Interviewer: How does a small helical protein cover exposed nonpolar side chains while accommodating the charges and backbone groups around them? That is the problem posed by this TIR domain-containing protein from Rotaria, and our starting point is a 70-residue minibinder.

The target sequence is MLQQQQQKHVMLSYEWQVQKLVLSIYDYLVEKQVPVWMDIKAGIPSDNLYEGIAEAVENSSCFVCFMTPDYQESDFCKQELQYAKQCNIPIIPLKLEENWSPTSWLGNEL

The starting binder is QEEALLRLILRIMSDWYYKAREQGDEYEVKVAKEILKVIIFIPKLYYGDDFEDILEELEELLEEMEEEEQ

Computed backbone of the complex, before any changes:
């Protein structure tokens, strides 16, 4: 089976604190020819940001969230994850802090 | 806490892989395999050996994915 029109991507959802790690993962996935979406690579105009994010979520094979306390405090990340859950996209919760556990809205979404 | 999260990840990856395999969607199988490699790598960096049993289960799932492709 050839490349299909519906090549969904892996969406990487993160808070800027861990962007360096997320970029390393992005580069790995690109090298393996896995379609991957990352907001700083998408080129979304600032006046169309929320539509661009919604489209990215809708076209995702999975949604990888890089969970930190800062991720939990981000309203932007919250909206992305909640929409991904609404779309029934597999959510991969990667915890990046050993002595912290998600609580509040983030703990409830998992 | 970390163990519960890793077991959730194992369930999610297993469900995703077997669904993709049942549907004959080899593209999704490839994507699931590459993501599992990332998932295994990250916990080893951040958790060390404390969760080696569950990480081994994730590695066993990866081995199954690789055998299916061959």
């Amino acid at each position: 089976m050839l490349q299909q029109q519906q090549q969904k991507h892996v969406m990487l959802s993160y808070e800027w604190q861990v962007q360096k790690l997320v970029l390393s993962i992005y580069d790995y996935l690109v090298e393996k020819q896995v379609p991957v979406w990352m907001d700083i690579k998408a080129g979304i105009p600032s006046d169309n940001l929320y539509e661009g994010i919604a489209e990215a979520v809708e076209n995702s094979s999975c949604f990888v969230c890089f969970m930190t306390p800062d991720y939990q405090e981000s309203d932007f990340c919250k909206q992305e994850l909640q929409y991904a859950k609404q779309c029934n996209i597999p959510i991969i919760p990667l915890k990046l802090e050993e002595n912290w556990s998600p609580t509040s809205w983030l703990g409830n979404e998992l | 806490q970390e163990e519960a999260l890793l077991r959730l990840i194992l369930r999610i990856m297993s469900d995703w892989y077997y669904k993709a395999r049942e549907q004959g969607d080899e593209y999704e199988v490839k994507v699931a395999k590459e993501i599992l490699k990332v998932i295994i790598f990250i916990p080893k960096l951040y958790y060390g050996d404390d969760f080696e049993d569950i990480l081994e289960e994730l590695e066993e799932l990866l081995e199954e994915m690789e055998e299916e492709e061959q």

Designer: The binder lays helices 1 and 2 and the following loop across the target's strands and a neighbouring helix. Every structure and outcome here is computed, not measured. Each round is compared with the template, the best design so far.

Interviewer: Is I35S, in helix 2, predicted to bind more strongly than the starting design?

Designer: No, far more weakly. I35 rests against the target's V10, L29 and C62, while the serine variant has no reliable pose. A small polar side chain probably leaves that hydrophobic patch unfilled.

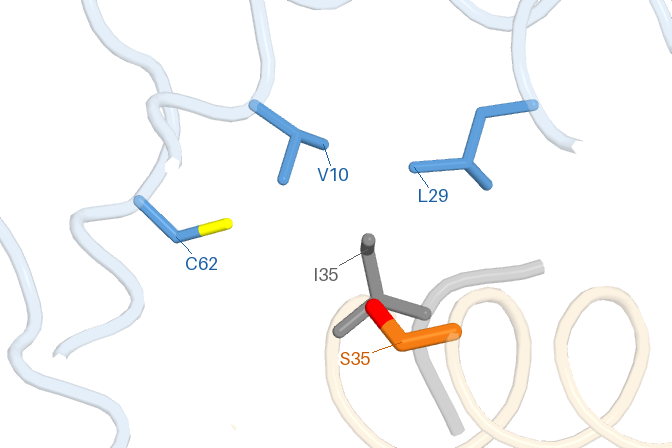
I35S near target V10, L29 and C62, with the old side chain gray, the new one orange and target residues blue. Throughout, dashed lines are the polar contacts of just the one model drawn; the text goes by what most predictions agree on, which may be fewer bonds.

Interviewer: Does E34Y, next door, raise, lower or preserve predicted binding?

Designer: It lowers it sharply. E34 hydrogen-bonds to the target's Y28 and lies against its K32 and V34. With tyrosine there is no dependable pose, perhaps because the ring is too bulky.

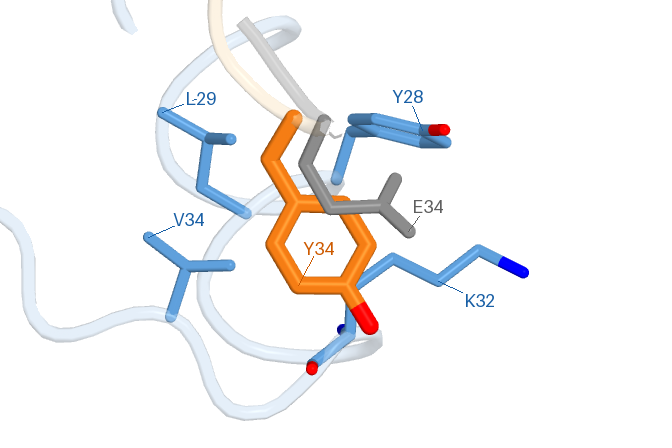
E34Y laid onto the earlier design's pose, beside target Y28, L29, K32 and V34.

Interviewer: Tell me if I35L compromises modelled binding.

Designer: No, it stays about level, so I35 remains. Leucine keeps the target's C62 and trades V10 and L29 for V64. Set beside serine, this suggests that nonpolar bulk matters more than exact branching.

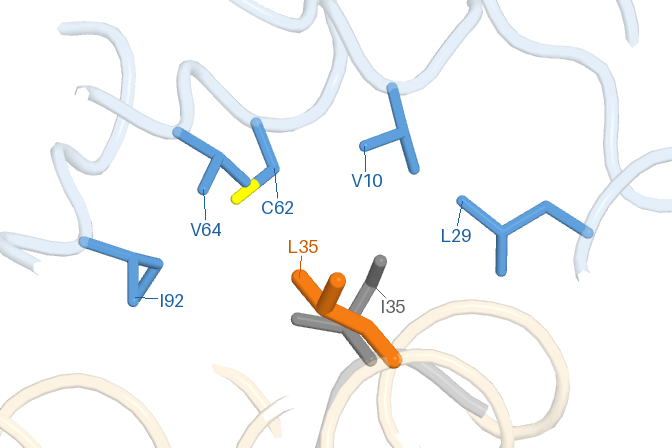
I35L near target V10, L29, C62, V64 and I92.

Interviewer: Is I12R, in helix 1, expected to be a stronger binder?

Designer: Yes, stronger, and it becomes the template. Isoleucine leans on the target's I92, whereas arginine hydrogen-bonds to the backbone of target I91. Its long side chain plausibly reaches an available carbonyl on that strand.

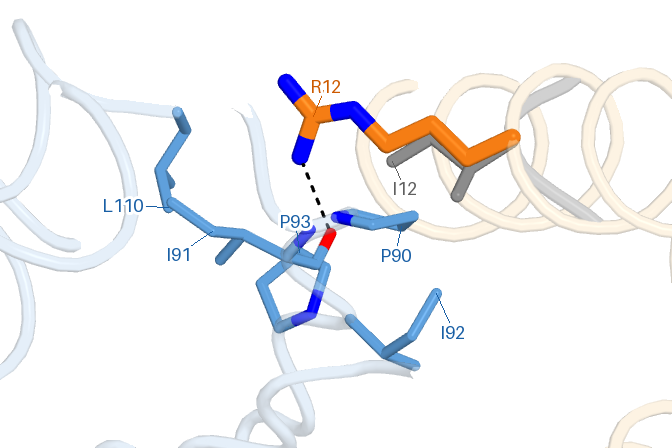
I12R beside target P90, I91, I92, P93 and L110.

Interviewer: What does E34L do to predicted binding?

Designer: It preserves it, and the template keeps E34. Leucine gives up the hydrogen bond but lies against the target's Y28 and K32, while binder W16 picks up target P90. The bond seems dispensable if suitable packing replaces it.

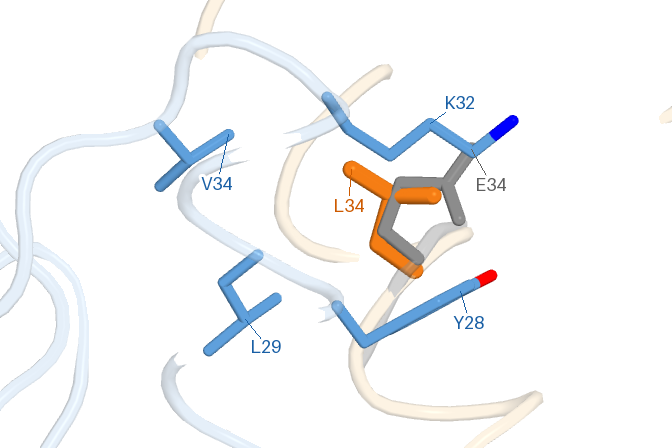
E34L among target Y28, L29, K32 and V34.

Interviewer: Does L5P, early in helix 1, compromise binding in the model?

Designer: Yes, it does. Leucine covers the target's M67, P93 and K95, but proline meets only L110. Binder E2 loses its salt bridge to target K95, though R12 gains one to target E109. Proline offers less reach and may also distort the helix.

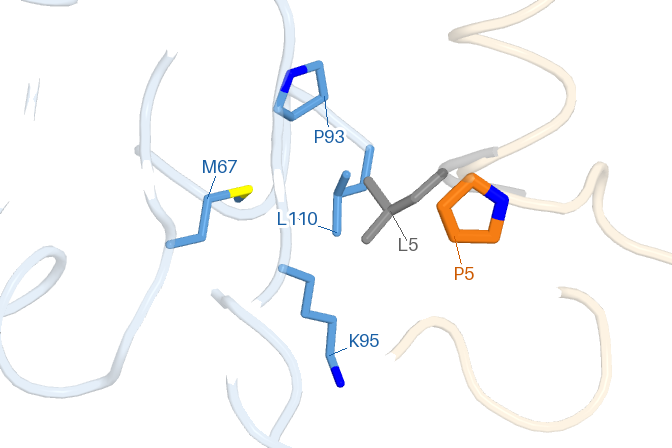
L5P near target M67, P93, K95 and L110.

Interviewer: Is E34F predicted to beat the template?

Designer: No, it is much weaker. The ring touches the same target residues as glutamate, Y28, K32 and V34, without the hydrogen bond. Binder Y27 and E28 also lose their bonds to the target's K8 backbone and S61. As leucine is tolerated, I infer that an aromatic ring pushes helix 2 out of position.

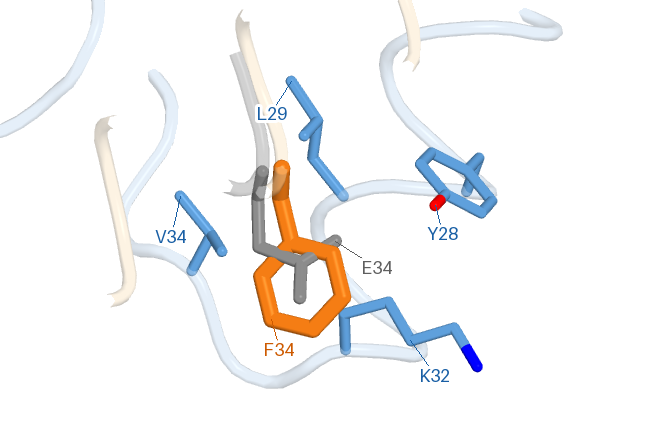
E34F among target Y28, L29, K32 and V34.

Interviewer: Does Y47F, in the loop after helix 2, raise, lower or preserve expected binding?

Designer: It lowers it. Tyrosine hydrogen-bonds to the backbone of the target's K95, while phenylalanine merely rests against that residue. The two differ only by a hydroxyl, so that group probably helps anchor the loop.

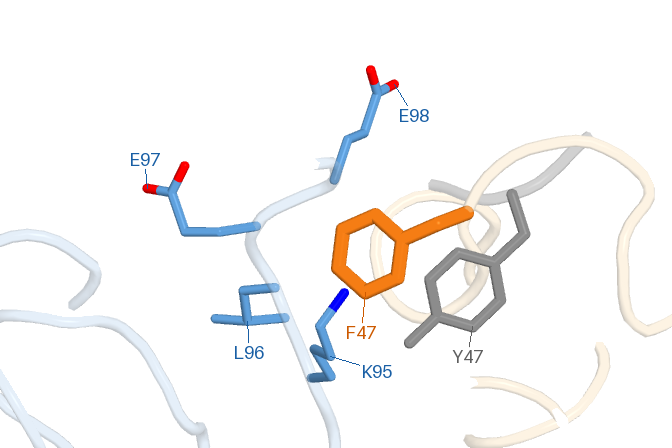
Y47F beside target K95, L96, E97 and E98.

Interviewer: Tell me whether E28I, in helix 2, harms predicted binding.

Designer: Yes, severely. The binder's E28 hydrogen-bonds to the target's S61, and the isoleucine variant finds no convincing pose. A nonpolar side chain cannot accept that bond, which may explain the loss.

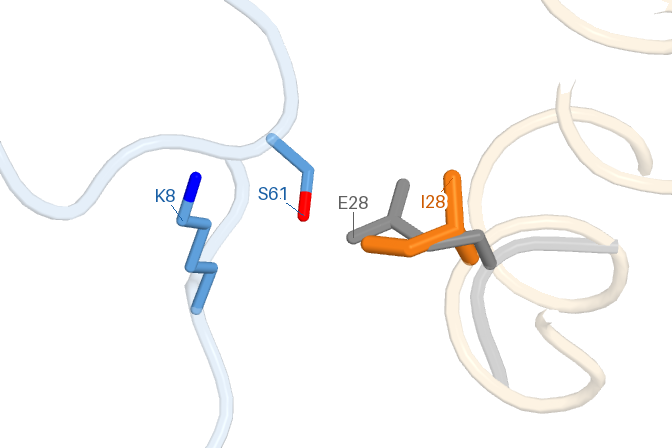
E28I laid onto the earlier design's pose, near target K8 and S61.

Interviewer: Is E34D a stronger binder in the prediction?

Designer: No, far weaker, with no trustworthy pose. Aspartate keeps the charge but is one carbon shorter. It may fall short of the target's Y28 while lacking the nonpolar surface that lets leucine compensate.

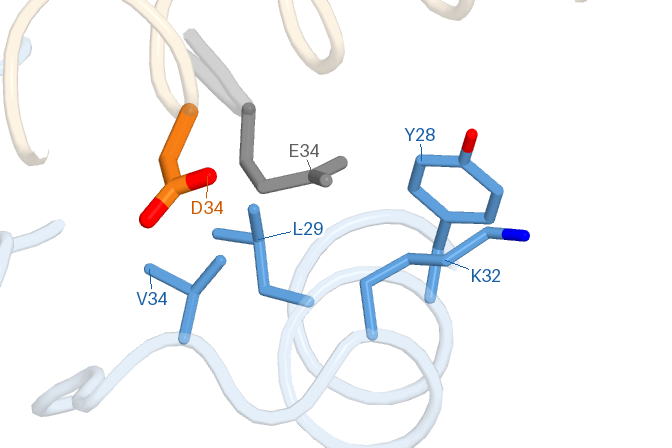
E34D near target Y28, L29, K32 and V34.

Interviewer: Which way does R12E move modelled binding, if at all?

Designer: Steeply down. Glutamate only grazes the target's P90, I91 and I92, and the backbone bond to I91 is gone. A carboxylate cannot donate a hydrogen bond to a carbonyl, which likely contributes.

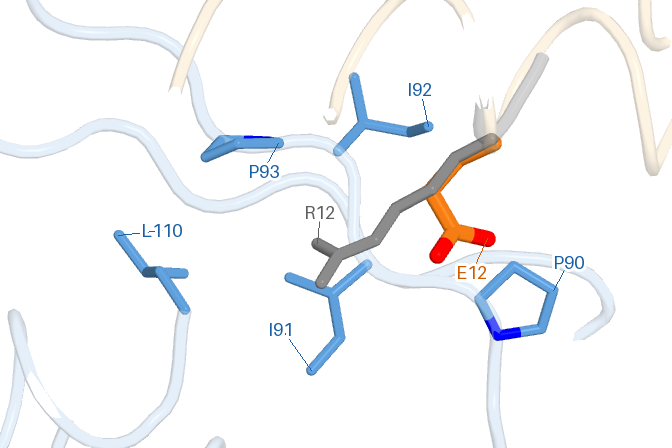
R12E beside target P90, I91, I92, P93 and L110.

Interviewer: Does R12K compromise predicted binding?

Designer: Yes, badly. Lysine settles against the target's P93 instead of bonding to I91, and binder E28 loses its bond to target S61. Positive charge alone appears insufficient, so arginine's reach and flat, hydrogen-donating tip probably matter.

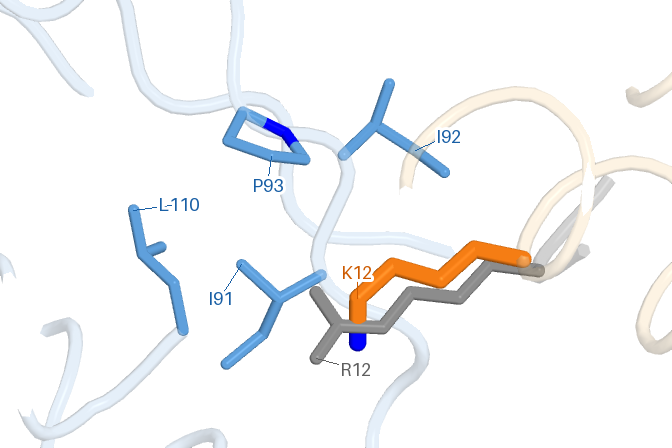
R12K beside target I91, I92, P93 and L110.

Interviewer: Is L5Y expected to bind more strongly than the template?

Designer: Yes, and it is carried forward alongside I12R. Tyrosine keeps the target's M67 and K95, gives up P93, and adds P102 and L110. Elsewhere, binder L8 takes up target P93, L45 meets target L94, and I42 shifts from target L21 to I25. The broad ring seems to cover this patch more fully than leucine or proline.

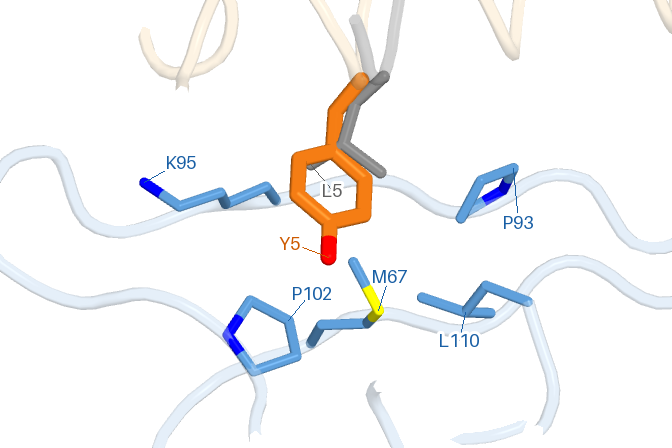
L5Y among target M67, P93, K95, P102 and L110.

Interviewer: Does W16L, further along helix 1, raise, lower or preserve computed binding?

Designer: It lowers it greatly. Tryptophan spans the target's S61 and C62, whereas leucine reaches only C62, and binder Y27 loses its hold on target K8. The large ring may both cover the surface and brace neighbouring contacts.

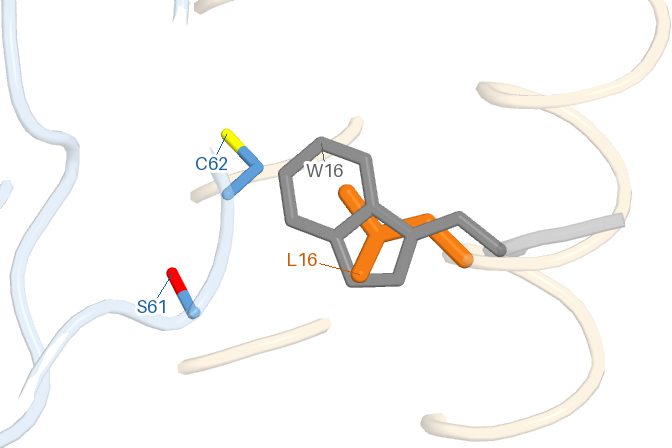
W16L next to target S61 and C62.

Interviewer: Tell me if L8K, also in helix 1, compromises predicted binding.

Designer: Yes, heavily. Leucine sits against the target's P93 and L110. Lysine retains L110 and even bonds to its backbone, but loses P93, while binder L45 leaves target L94 and K95. The new bond apparently cannot pay for putting a charge into a nonpolar contact.

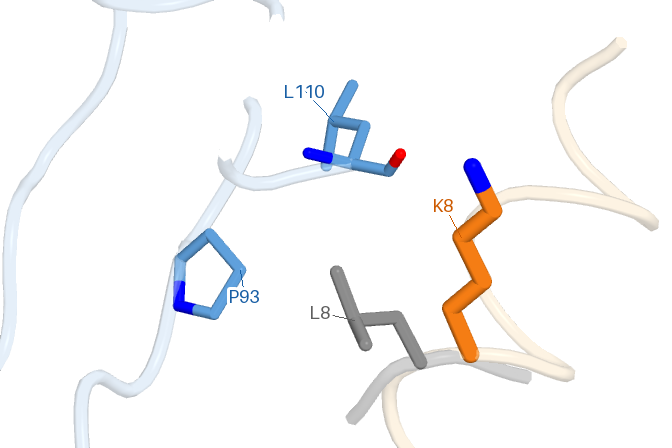
L8K next to target P93 and L110.

Interviewer: Is I42V, in the loop, modelled as a stronger binder?

Designer: No, weaker. Isoleucine presses against the target's I25, while valine, one carbon smaller, only brushes I25, L94 and L96. That extra reach is probably needed to close the gap.

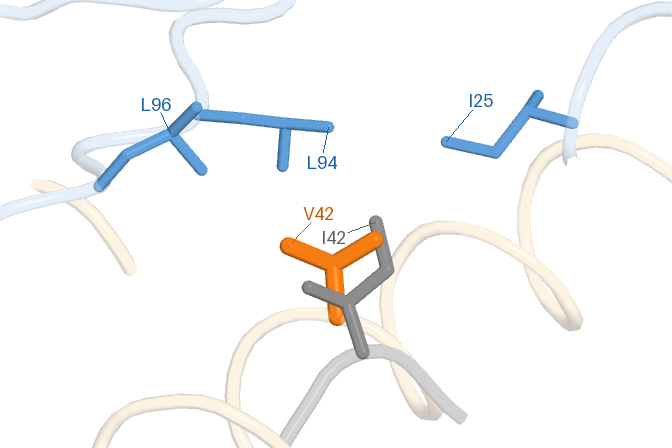
I42V near target I25, L94 and L96.

Interviewer: And what is the predicted effect of Y46V, in the same loop?

Designer: It lowers binding. Y46 has no lasting target contact in this template, and valine gains the target's L96, E97 and E98. However, binder I42 and L45 lose their packing, and D50 comes near the target's like-charged E98. The loop may be settling into a less favorable position.

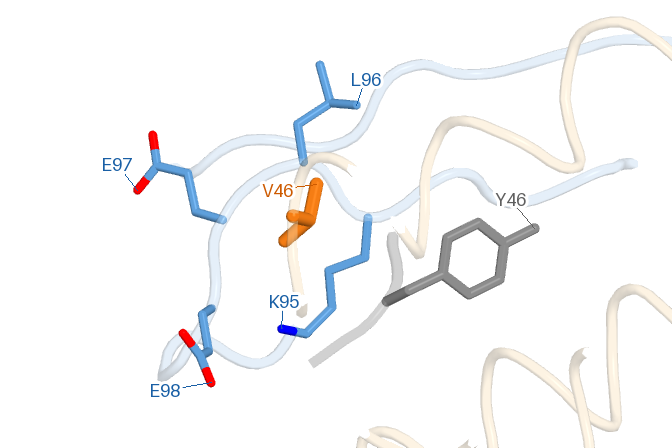
Y46V near target K95, L96, E97 and E98, with the old binder laid onto the new pose.

Interviewer: Does D50N, in helix 3, hurt expected binding?

Designer: No, it is essentially intact, and D50 stays. Neither side chain makes a sustained contact with the target, which fits the lack of benefit from removing the charge.

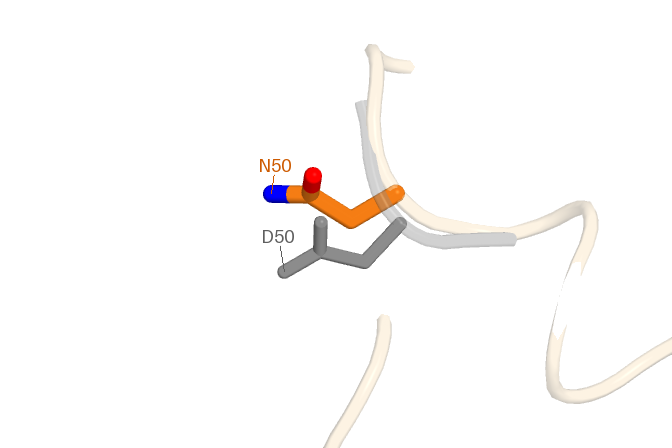
D50N, with no target residue close enough to be drawn.

Interviewer: Is Y47G predicted to bind more strongly?

Designer: No, more weakly. In this template, tyrosine hydrogen-bonds to the target's K95, including its backbone, and lies along E97 and E98. Glycine scarcely reaches E98, and binder L45 loses target K95. As with phenylalanine, the missing hydroxyl probably matters, and here the ring goes too.

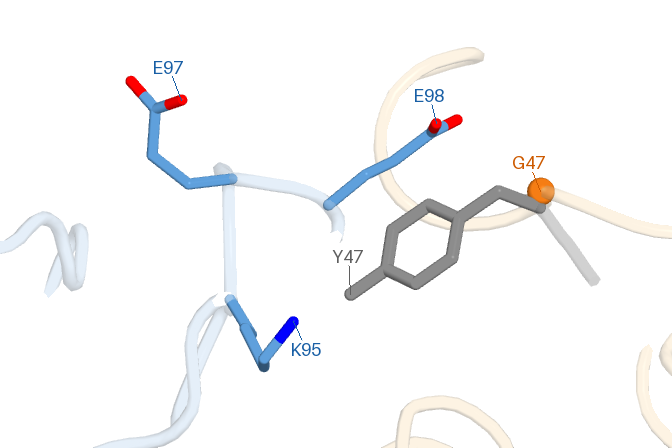
Y47G near target K95, E97 and E98.

Interviewer: Which design comes out best overall?

Designer: The one carrying L5Y/I12R. It has a confidently modelled interface and is predicted to bind far better than the start.

Its sequence is QEEAYLRLILRRMSDWYYKAREQGDEYEVKVAKEILKVIIFIPKLYYGDDFEDILEELEELLEEMEEEEQ

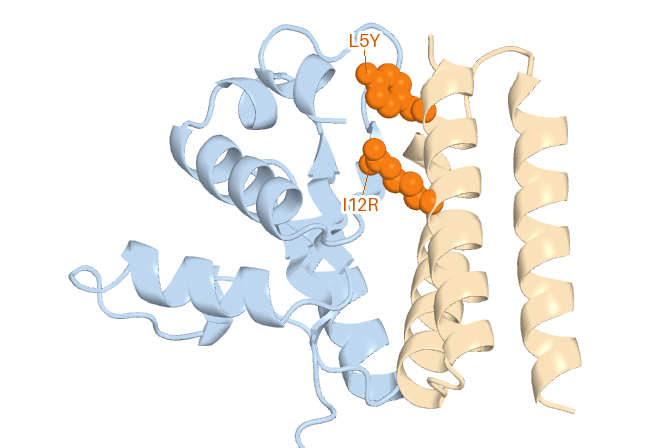
The whole final complex, with the target pale blue, the binder pale orange and the side chains that differ from the start as orange spheres.

Interviewer: So what does this target want from a binder?

Designer: On helix 1, the predictions favor tyrosine at 5 over the target's M67, P102 and L110, leucine at 8 against its P93, arginine at 12 for its I91 backbone, and tryptophan at 16 across its S61 and C62. On helix 2, they favor glutamate at 28 for the target's S61, glutamate or leucine at 34 beside its Y28, and isoleucine or leucine at 35 for its hydrophobic patch. In the loop, they favor isoleucine at 42 against the target's I25, tyrosine at 47 bonding to its K95, and tyrosine over valine at 46.

They argue against proline at 5, lysine at 8, lysine or glutamate at 12, isoleucine at 28, aromatics or aspartate at 34, and serine at 35. They also disfavor trimming the side chains at 16, 42 and 47. Throughout, matching a residue's charge or general class is no guarantee of predicted binding, because reach and shape have to suit the site too.